Sequence edits at the interface of a nanobody with a DUF3575 protein

The target is a DUF3575 domain-containing protein from Litoribacter ruber. The binding site spans strands, loops and a short helical segment, mixing charged side chains with hydrophobic patches.

Target sequence: MKSCIKILFIILLMSLAYGSHAQKFRNSIYGEVLGNGLFYSINYERNILATEKVFLSPSVGLSSVGRNATGIPVMILAYFGGGNSSLETGLGYTGFYREEDFLNFMVPDKRTYFEHYSTARLGYRYESPKGFLFKVAFTPLYRFNTTYPFHEVYAPDGPAPRFIPSGGIGFGKSF

Starting nanobody sequence: DVQLQASGGGSVQAGGSLRLSCVASQNILRFFELGWYRQVPGSQRERVALINFGSISYAGSVEGRFTISRDNAKNSIYLQMNNLKPEDSAVYYCRADGFDVYWGQGTQVTVSS

In silico complex, binder last:
């Protein structure tokens, strides 16, 4: 049983590789301003499933937000269109690791916490024949939870929801 | 850096009203969340009211009695506190969140029975 599952997984991976070989470019790296990372991010996406007009690509990135926050946007992207231009859609998650200065009874202290956002993309992807990549998208974020490993701010009614109507512009390279 | 100056505290009898003000040294449009917190000595600082893009939230203990507002032209946020109770006595702090976080110095509110 376990050996059959491993063989099926290898066959699936090989099938994705053959499908990948049928396309000119399957990997992309791009930088983005604002977007799902809120400020500056570098993102990698890989096409794992392709049909004539629909492409599915998981992505992961790393963002920097001010001096005190690092984000990891993770998305599933679906593209519609078979040419150099496509409609970009996506759903995902961005976690932010944040650090906050705190003053308690005149004693300076630093506290860390983690913010959890659901996020989406709706926009446009252009890819030139040589692999130049341009994106523009509406990228809303909904913080839905905050984790306080050292409870610095008391919130008896739970975390307050936060909505950020962000958008992004990105440039990069497919290969 | 951003400085936040809170004012408007004082003493009032139960059932009275106060209006707190918090003035920022920079344009408050740069912050995606602004709000008020309060702290009683010996307790953790607790959320009172938040204002962010398109929404306002209140702690359950103050909902219906307190109103947060902002004035972008004056770089200020306000907390209108009505029907004050002795348990509302605390030091009130304003907070601004815009990539970095800033706190005000605090203003004392005392409600006598």
């Amino acid at each position: 049983m376990k050996s059959c599952i491993k063989i099926l997984f290898i066959i699936l991976l090989m099938s994705l590789a053959y499908g990948s070989h049928a396309q000119k470019f399957r990997n992309s790296i791009y930088g983005e301003v604002l977007g799902n990372g809120l400020f500056y991010s570098i993102n990698y996406e890989r096409n794992i499933l392709a049909t004539e007009k629909v492409f599915l690509s998981p992505s992961v990135g790393l963002s920097s937000v001010g001096r005190n926050a690092t984000g990891i946007p993770v998305m599933i992207l679906a593209y519609f269109g078979g040419g150099n231009s496509s409609l970009e859609t996506g759903l995902g998650y961005t976690g932010f690791y944040r650090e906050e200065d705190f003053l308690n009874f005149m004693v300076p202290d630093k506290r860390t916490y983690f913010e959890h956002y659901s996020t989406a993309r709706l926009g446009y992807r252009y890819e030139s024949p040589k692999g130049f990549l341009f994106k523009v998208a509406f990228t809303p974020l909904y913080r839905f939870n905050t984790t306080y490993p050292f409870h610095e701010v008391y919130a008896p009614d739970g975390p307050a929801p936060r909505f950020i109507p962000s958008g992004g512009i990105g440039f990069g390279k497919s290969f | 850096d951003v400085q936040l100056q809170a004012s408007g505290g004082g003493s009032v009898q139960a059932g009275g009203s106060l209006r707190l003000s918090c003035v920022a040294s920079q344009n408050i449009l740069r912050f995606f969340e602004l709000g008020w917190y309060r702290q009683v000595p010996g307790s953790q600082r607790e959320r009172v009211a938040l204002i962010n893009f398109g929404s306002i939230s209140y702690a359950g203990s103050v909902e219906g009695r307190f109103t947060i507002s902002r004035d972008n032209a004056k770089n200020s946020i306000y907390l209108q506190m009505n029907n004050l109770k002795p348990e509302d006595s605390a030091v009130y702090y304003c907070r601004a969140d815009g990539f970095d976080v800033y706190w005000g110095q605090g203003t004392q509110v005392t409600v006598s029975s």

All structures are computed, and the effects on binding are predictions that no experiment has checked. Numbering is sequential along each chain, and residues belong to the nanobody unless assigned to the target. Each variant is built on and compared with the baseline, the best design so far, and its edits are kept only if it does better.

The first variant, F53->N, replaces a CDR2 ring that rests against target P165. The modelled interface deteriorates. N53 only grazes target F163 and P165, suggesting that a small polar amide covers this hydrophobic patch poorly.

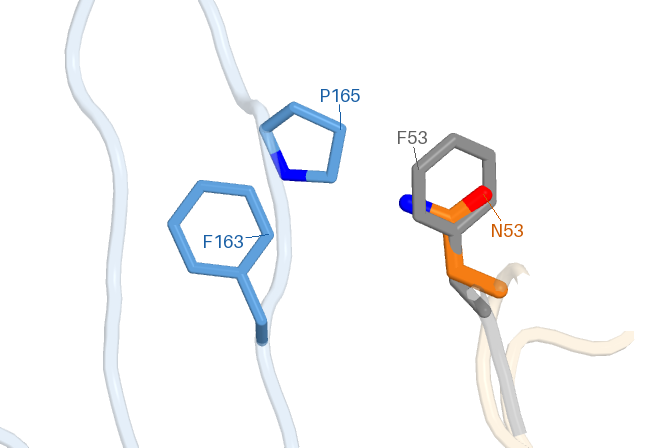
F53->N beside target F163 and P165, with the old side chain gray, the new one orange and target residues blue. These views use one predicted model apiece and draw its polar contacts as dashes; the text counts only contacts that most of the models share.

The next variant combines A59->Y in CDR2 with D100->N and Y102->K in CDR3. A59 and Y102 lightly contact target D157 and R67, respectively, while D100 forms a salt bridge with target R67 and a hydrogen bond with target N68. Predicted affinity is essentially unchanged, and the baseline stays. Y59 brushes target D157 and A160, N100 brushes target N68 and R98, and K102 has no stable partner. The lost salt bridge may be dispensable, or offset by gains such as hydrogen bonds from Q39 to target N104 and R95 to target Y113.

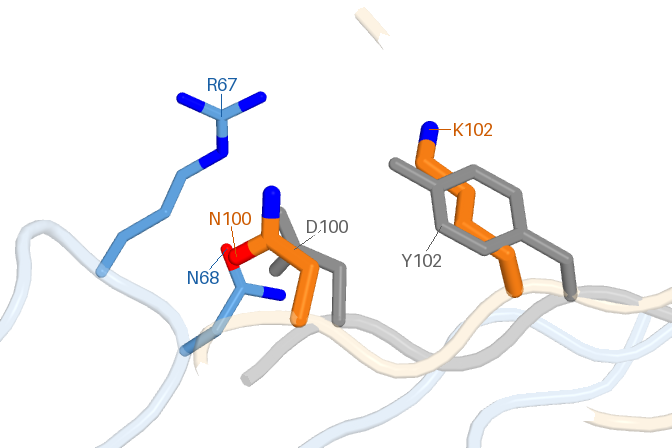
D100->N and Y102->K with target R67 and N68.

F53->G removes the side chain lying against target P165. This is expected to reduce affinity sharply, and no reliable binding orientation emerges. Glycine offers no cover for the patch and may also loosen CDR2.

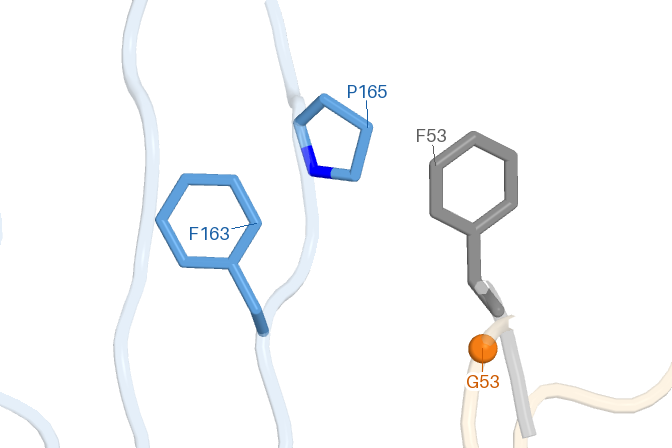
F53->G with target F163 and P165.

S57->E, D97->N and D100->N add an acid to CDR2 and remove two from CDR3. S57 grazes target A160, D97 forms salt bridges with target R98 and R162, and D100 pairs with target R67. The modelled interface deteriorates severely, leaving the nanobody's placement uncertain. Because D100->N is tolerated in the earlier combination, neutralizing D97 is a plausible cause, although E57 may contribute.

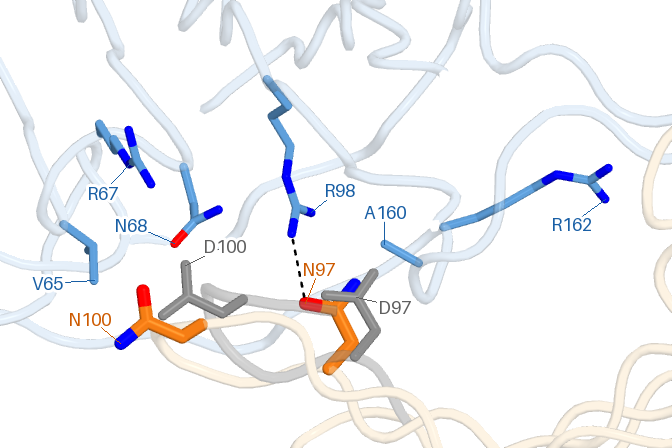
D100->N and D97->N with target residues including R67, N68, R98 and R162.

In another variant, L50->P, F53->L and D100->S alter a light CDR2 contact with target A160, the packing against target P165 and the bonds to target R67 and N68. A large reduction in affinity is expected. The complex has no dependable geometry; proline may distort the backbone, but its effect cannot be separated from the loss of the ring and the acid.

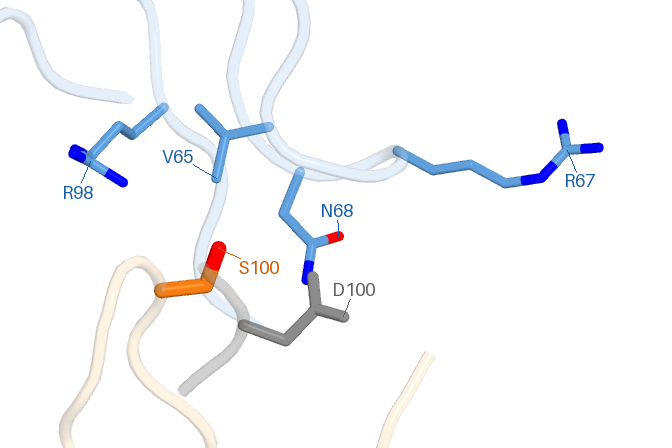
D100->S with target V65, R67, N68 and R98.

D97->R reverses the charge that pairs with target R98 and R162 and lies near target E115. The modelled interface deteriorates greatly, with no well-defined bound position. Repulsion from the two arginines, along with added bulk, probably outweighs any attraction to the glutamate.

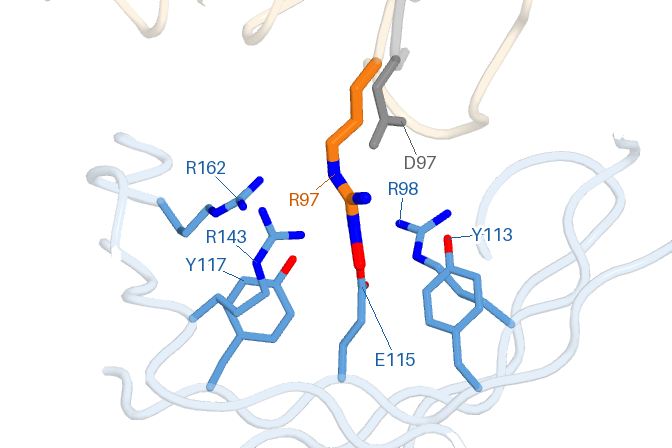
D97->R with target residues including R98, E115, R143 and R162.

L29->S and F32->Y in CDR1 come together with Y102->E. Neither CDR1 residue has a consistent target contact, and Y102 just reaches target R67. The combination is expected to enhance affinity and becomes the baseline. Y32 now lies against target I164, while S29 and E102 make no lasting contact. Elsewhere, Q39 and Q44 gain hydrogen bonds to target N104 and R111, respectively, and N52 settles against target R162. The added aromatic packing is a plausible contributor, though none of the three edits is tested alone.

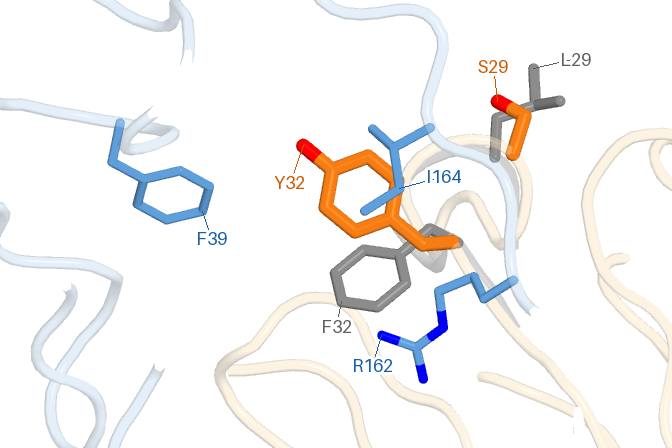
F32->Y and L29->S with target F39, R162 and I164.

F53->Y adds a hydroxyl to a ring that, in this baseline, contacts target F163 and P165. The modelled interface improves, and the edit is carried forward. Y53 stays against target P165, while in the framework Y37 gains packing with target Y148 and F150, and R45 with target F150. Hydrogen bonds from Q44, N52 and G60 to target R111, P161 and D157, respectively, disappear. The hydroxyl has no evident partner, so the benefit may come from keeping the ring while the framework settles differently.

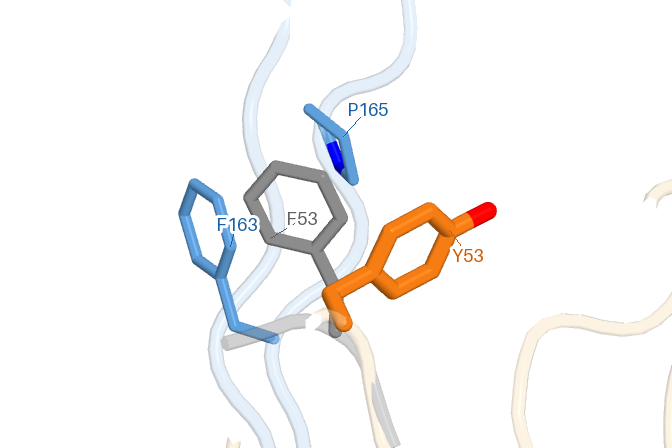
F53->Y with target F163 and P165.

Y32->R, N52->Y and D100->Y change all three CDRs. At this stage Y32 lies against target R162 and I164, N52 contacts target R162 and hydrogen-bonds to the backbone of target F163, and D100 bonds to the backbone of target R67. These edits are expected to reduce affinity greatly, and the bound arrangement is unresolved. A positive charge near target R162 and crowding at position 52 are both possible causes.

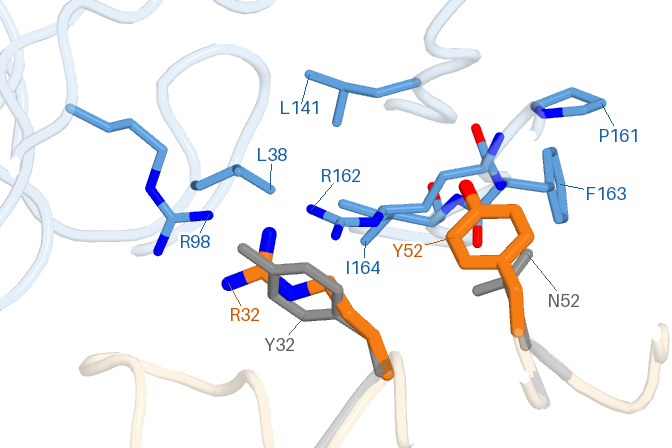
N52->Y and Y32->R superimposed on the baseline pose, with target residues including R162, F163 and I164.

S55->L enlarges a CDR2 residue that has no persistent target contact. The modelled interface deteriorates sharply, and the nanobody cannot be placed reliably. The contacts do not explain this result.

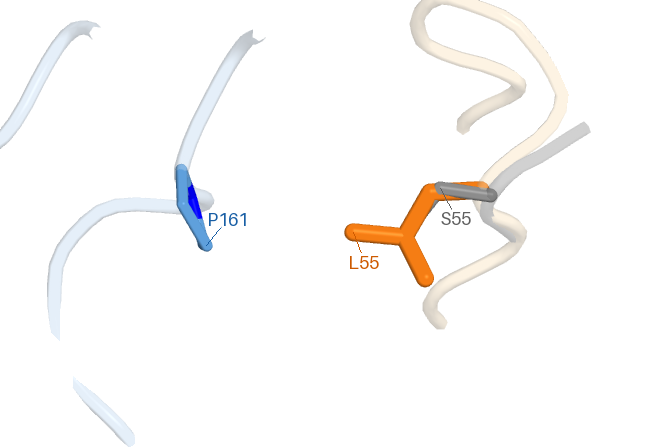
S55->L superimposed on the baseline pose, near target P161.

The following variant carries Y53->L, R95->K and D100->Y. Y53 contacts target P165, and D100 the backbone of target R67. R95, in CDR3, sits near the like charges of target R98 and R162, but forms a salt bridge with target E100, hydrogen-bonds to target Y113 and Y148, and rests against the latter. The modelled interface deteriorates greatly as the nanobody shifts. L53 still meets target P165, K95 keeps only the salt bridge, and Y100 skims target N68 and R98. The framework trades packing with target Y148 and F150 for contacts with target E152, A155 and G158. Lysine probably cannot reproduce the network of arginine's flat guanidinium group, although the other edits may share responsibility.

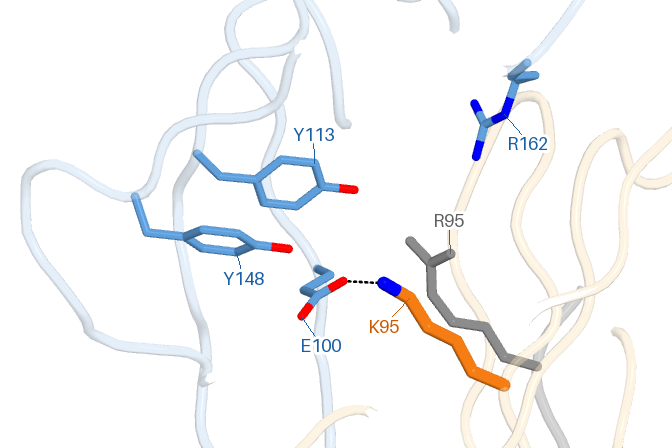
R95->K with target E100, Y113, Y148 and R162.

F99->L, D100->T and V101->N alter consecutive CDR3 residues. F99 nestles against target L34, F39 and V65, D100 bonds to the backbone of target R67, and V101 lies along target E100. The expected reduction in affinity is large, with no trustworthy model of the complex. Diminished hydrophobic packing is a reasonable explanation, but no single edit is isolated.

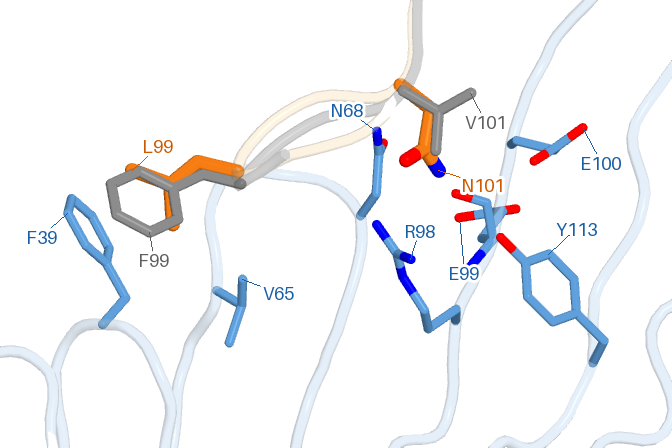
F99->L and V101->N superimposed on the baseline pose, with target residues including F39, V65 and E100.

R30->F in CDR1 accompanies N52->M and I56->P in CDR2. Of the original residues, only N52 consistently engages the target, at R162 and the F163 backbone. The modelled interface deteriorates severely and lacks a clear binding geometry. Methionine cannot replace the amide's hydrogen bond, and proline may strain CDR2; either could contribute.

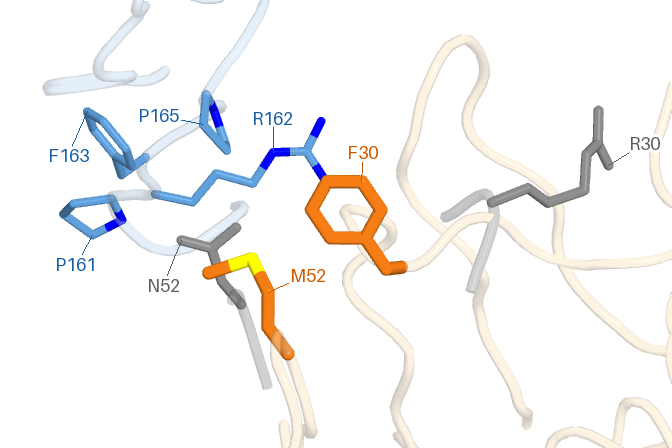
N52->M and R30->F with target P161, R162, F163 and P165.

G98->D places an acid at a CDR3 position in marginal contact with target R98. It is expected to reduce affinity strongly, and no convincing complex forms in the model. Although the charges appear complementary, the loop may need glycine's small size or backbone freedom.

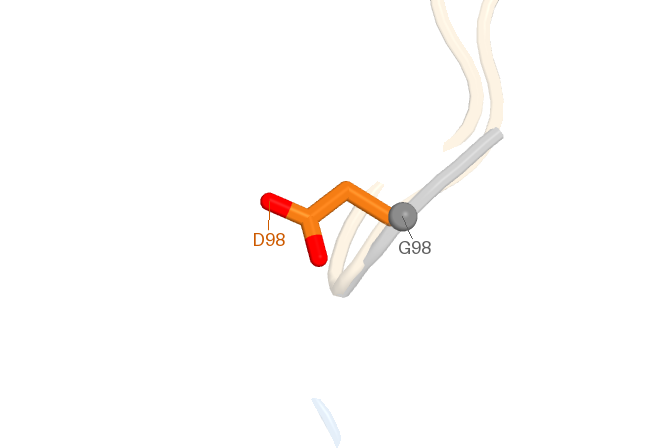
G98->D superimposed on the baseline pose, with no target residue near enough to be drawn.

S57->L puts a larger hydrophobic side chain where serine grazes target A160. The modelled interface deteriorates greatly, leaving the binding orientation undetermined. So slight a contact does not account for the loss, which may instead reflect a change in CDR2 shape.

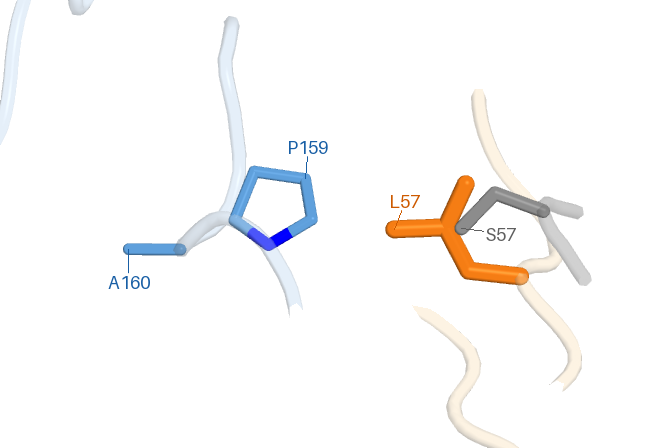
S57->L with target P159 and A160.

The best design overall carries L29->S, F32->Y, F53->Y and Y102->E. Together these edits are expected to enhance affinity greatly over the starting nanobody, although confidence in the modelled interface is only moderate.

Final nanobody sequence: DVQLQASGGGSVQAGGSLRLSCVASQNISRFYELGWYRQVPGSQRERVALINYGSISYAGSVEGRFTISRDNAKNSIYLQMNNLKPEDSAVYYCRADGFDVEWGQGTQVTVSS

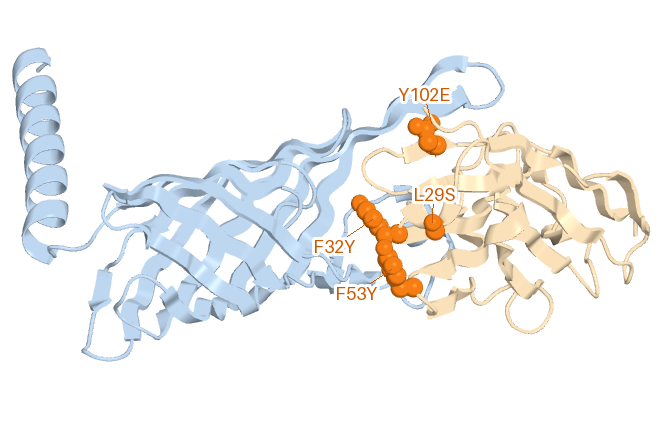
The final complex, with the target pale blue, the nanobody pale orange and the side chains that differ from the start as orange spheres.

The predictions favor a binder that matches the site's charges: acids at 33 and 97 facing target R143, R162 and R98, and arginine at 95 linking target E100, Y113 and Y148. They also favor aromatic packing, with Y32 against target I164, Y53 against target P165 and F99 against target L34, F39 and V65. The small amide of N52 reaches the target backbone, while framework Y37, R45, R47 and W103 extend the interface across target F102, Y148, F150 and D157. Single edits argue against asparagine or glycine at 53, arginine at 97, aspartate at 98 and leucine at 55 or 57. Prolines in CDR2 and larger residues at 52 also appear best avoided, though that evidence comes only from combined edits.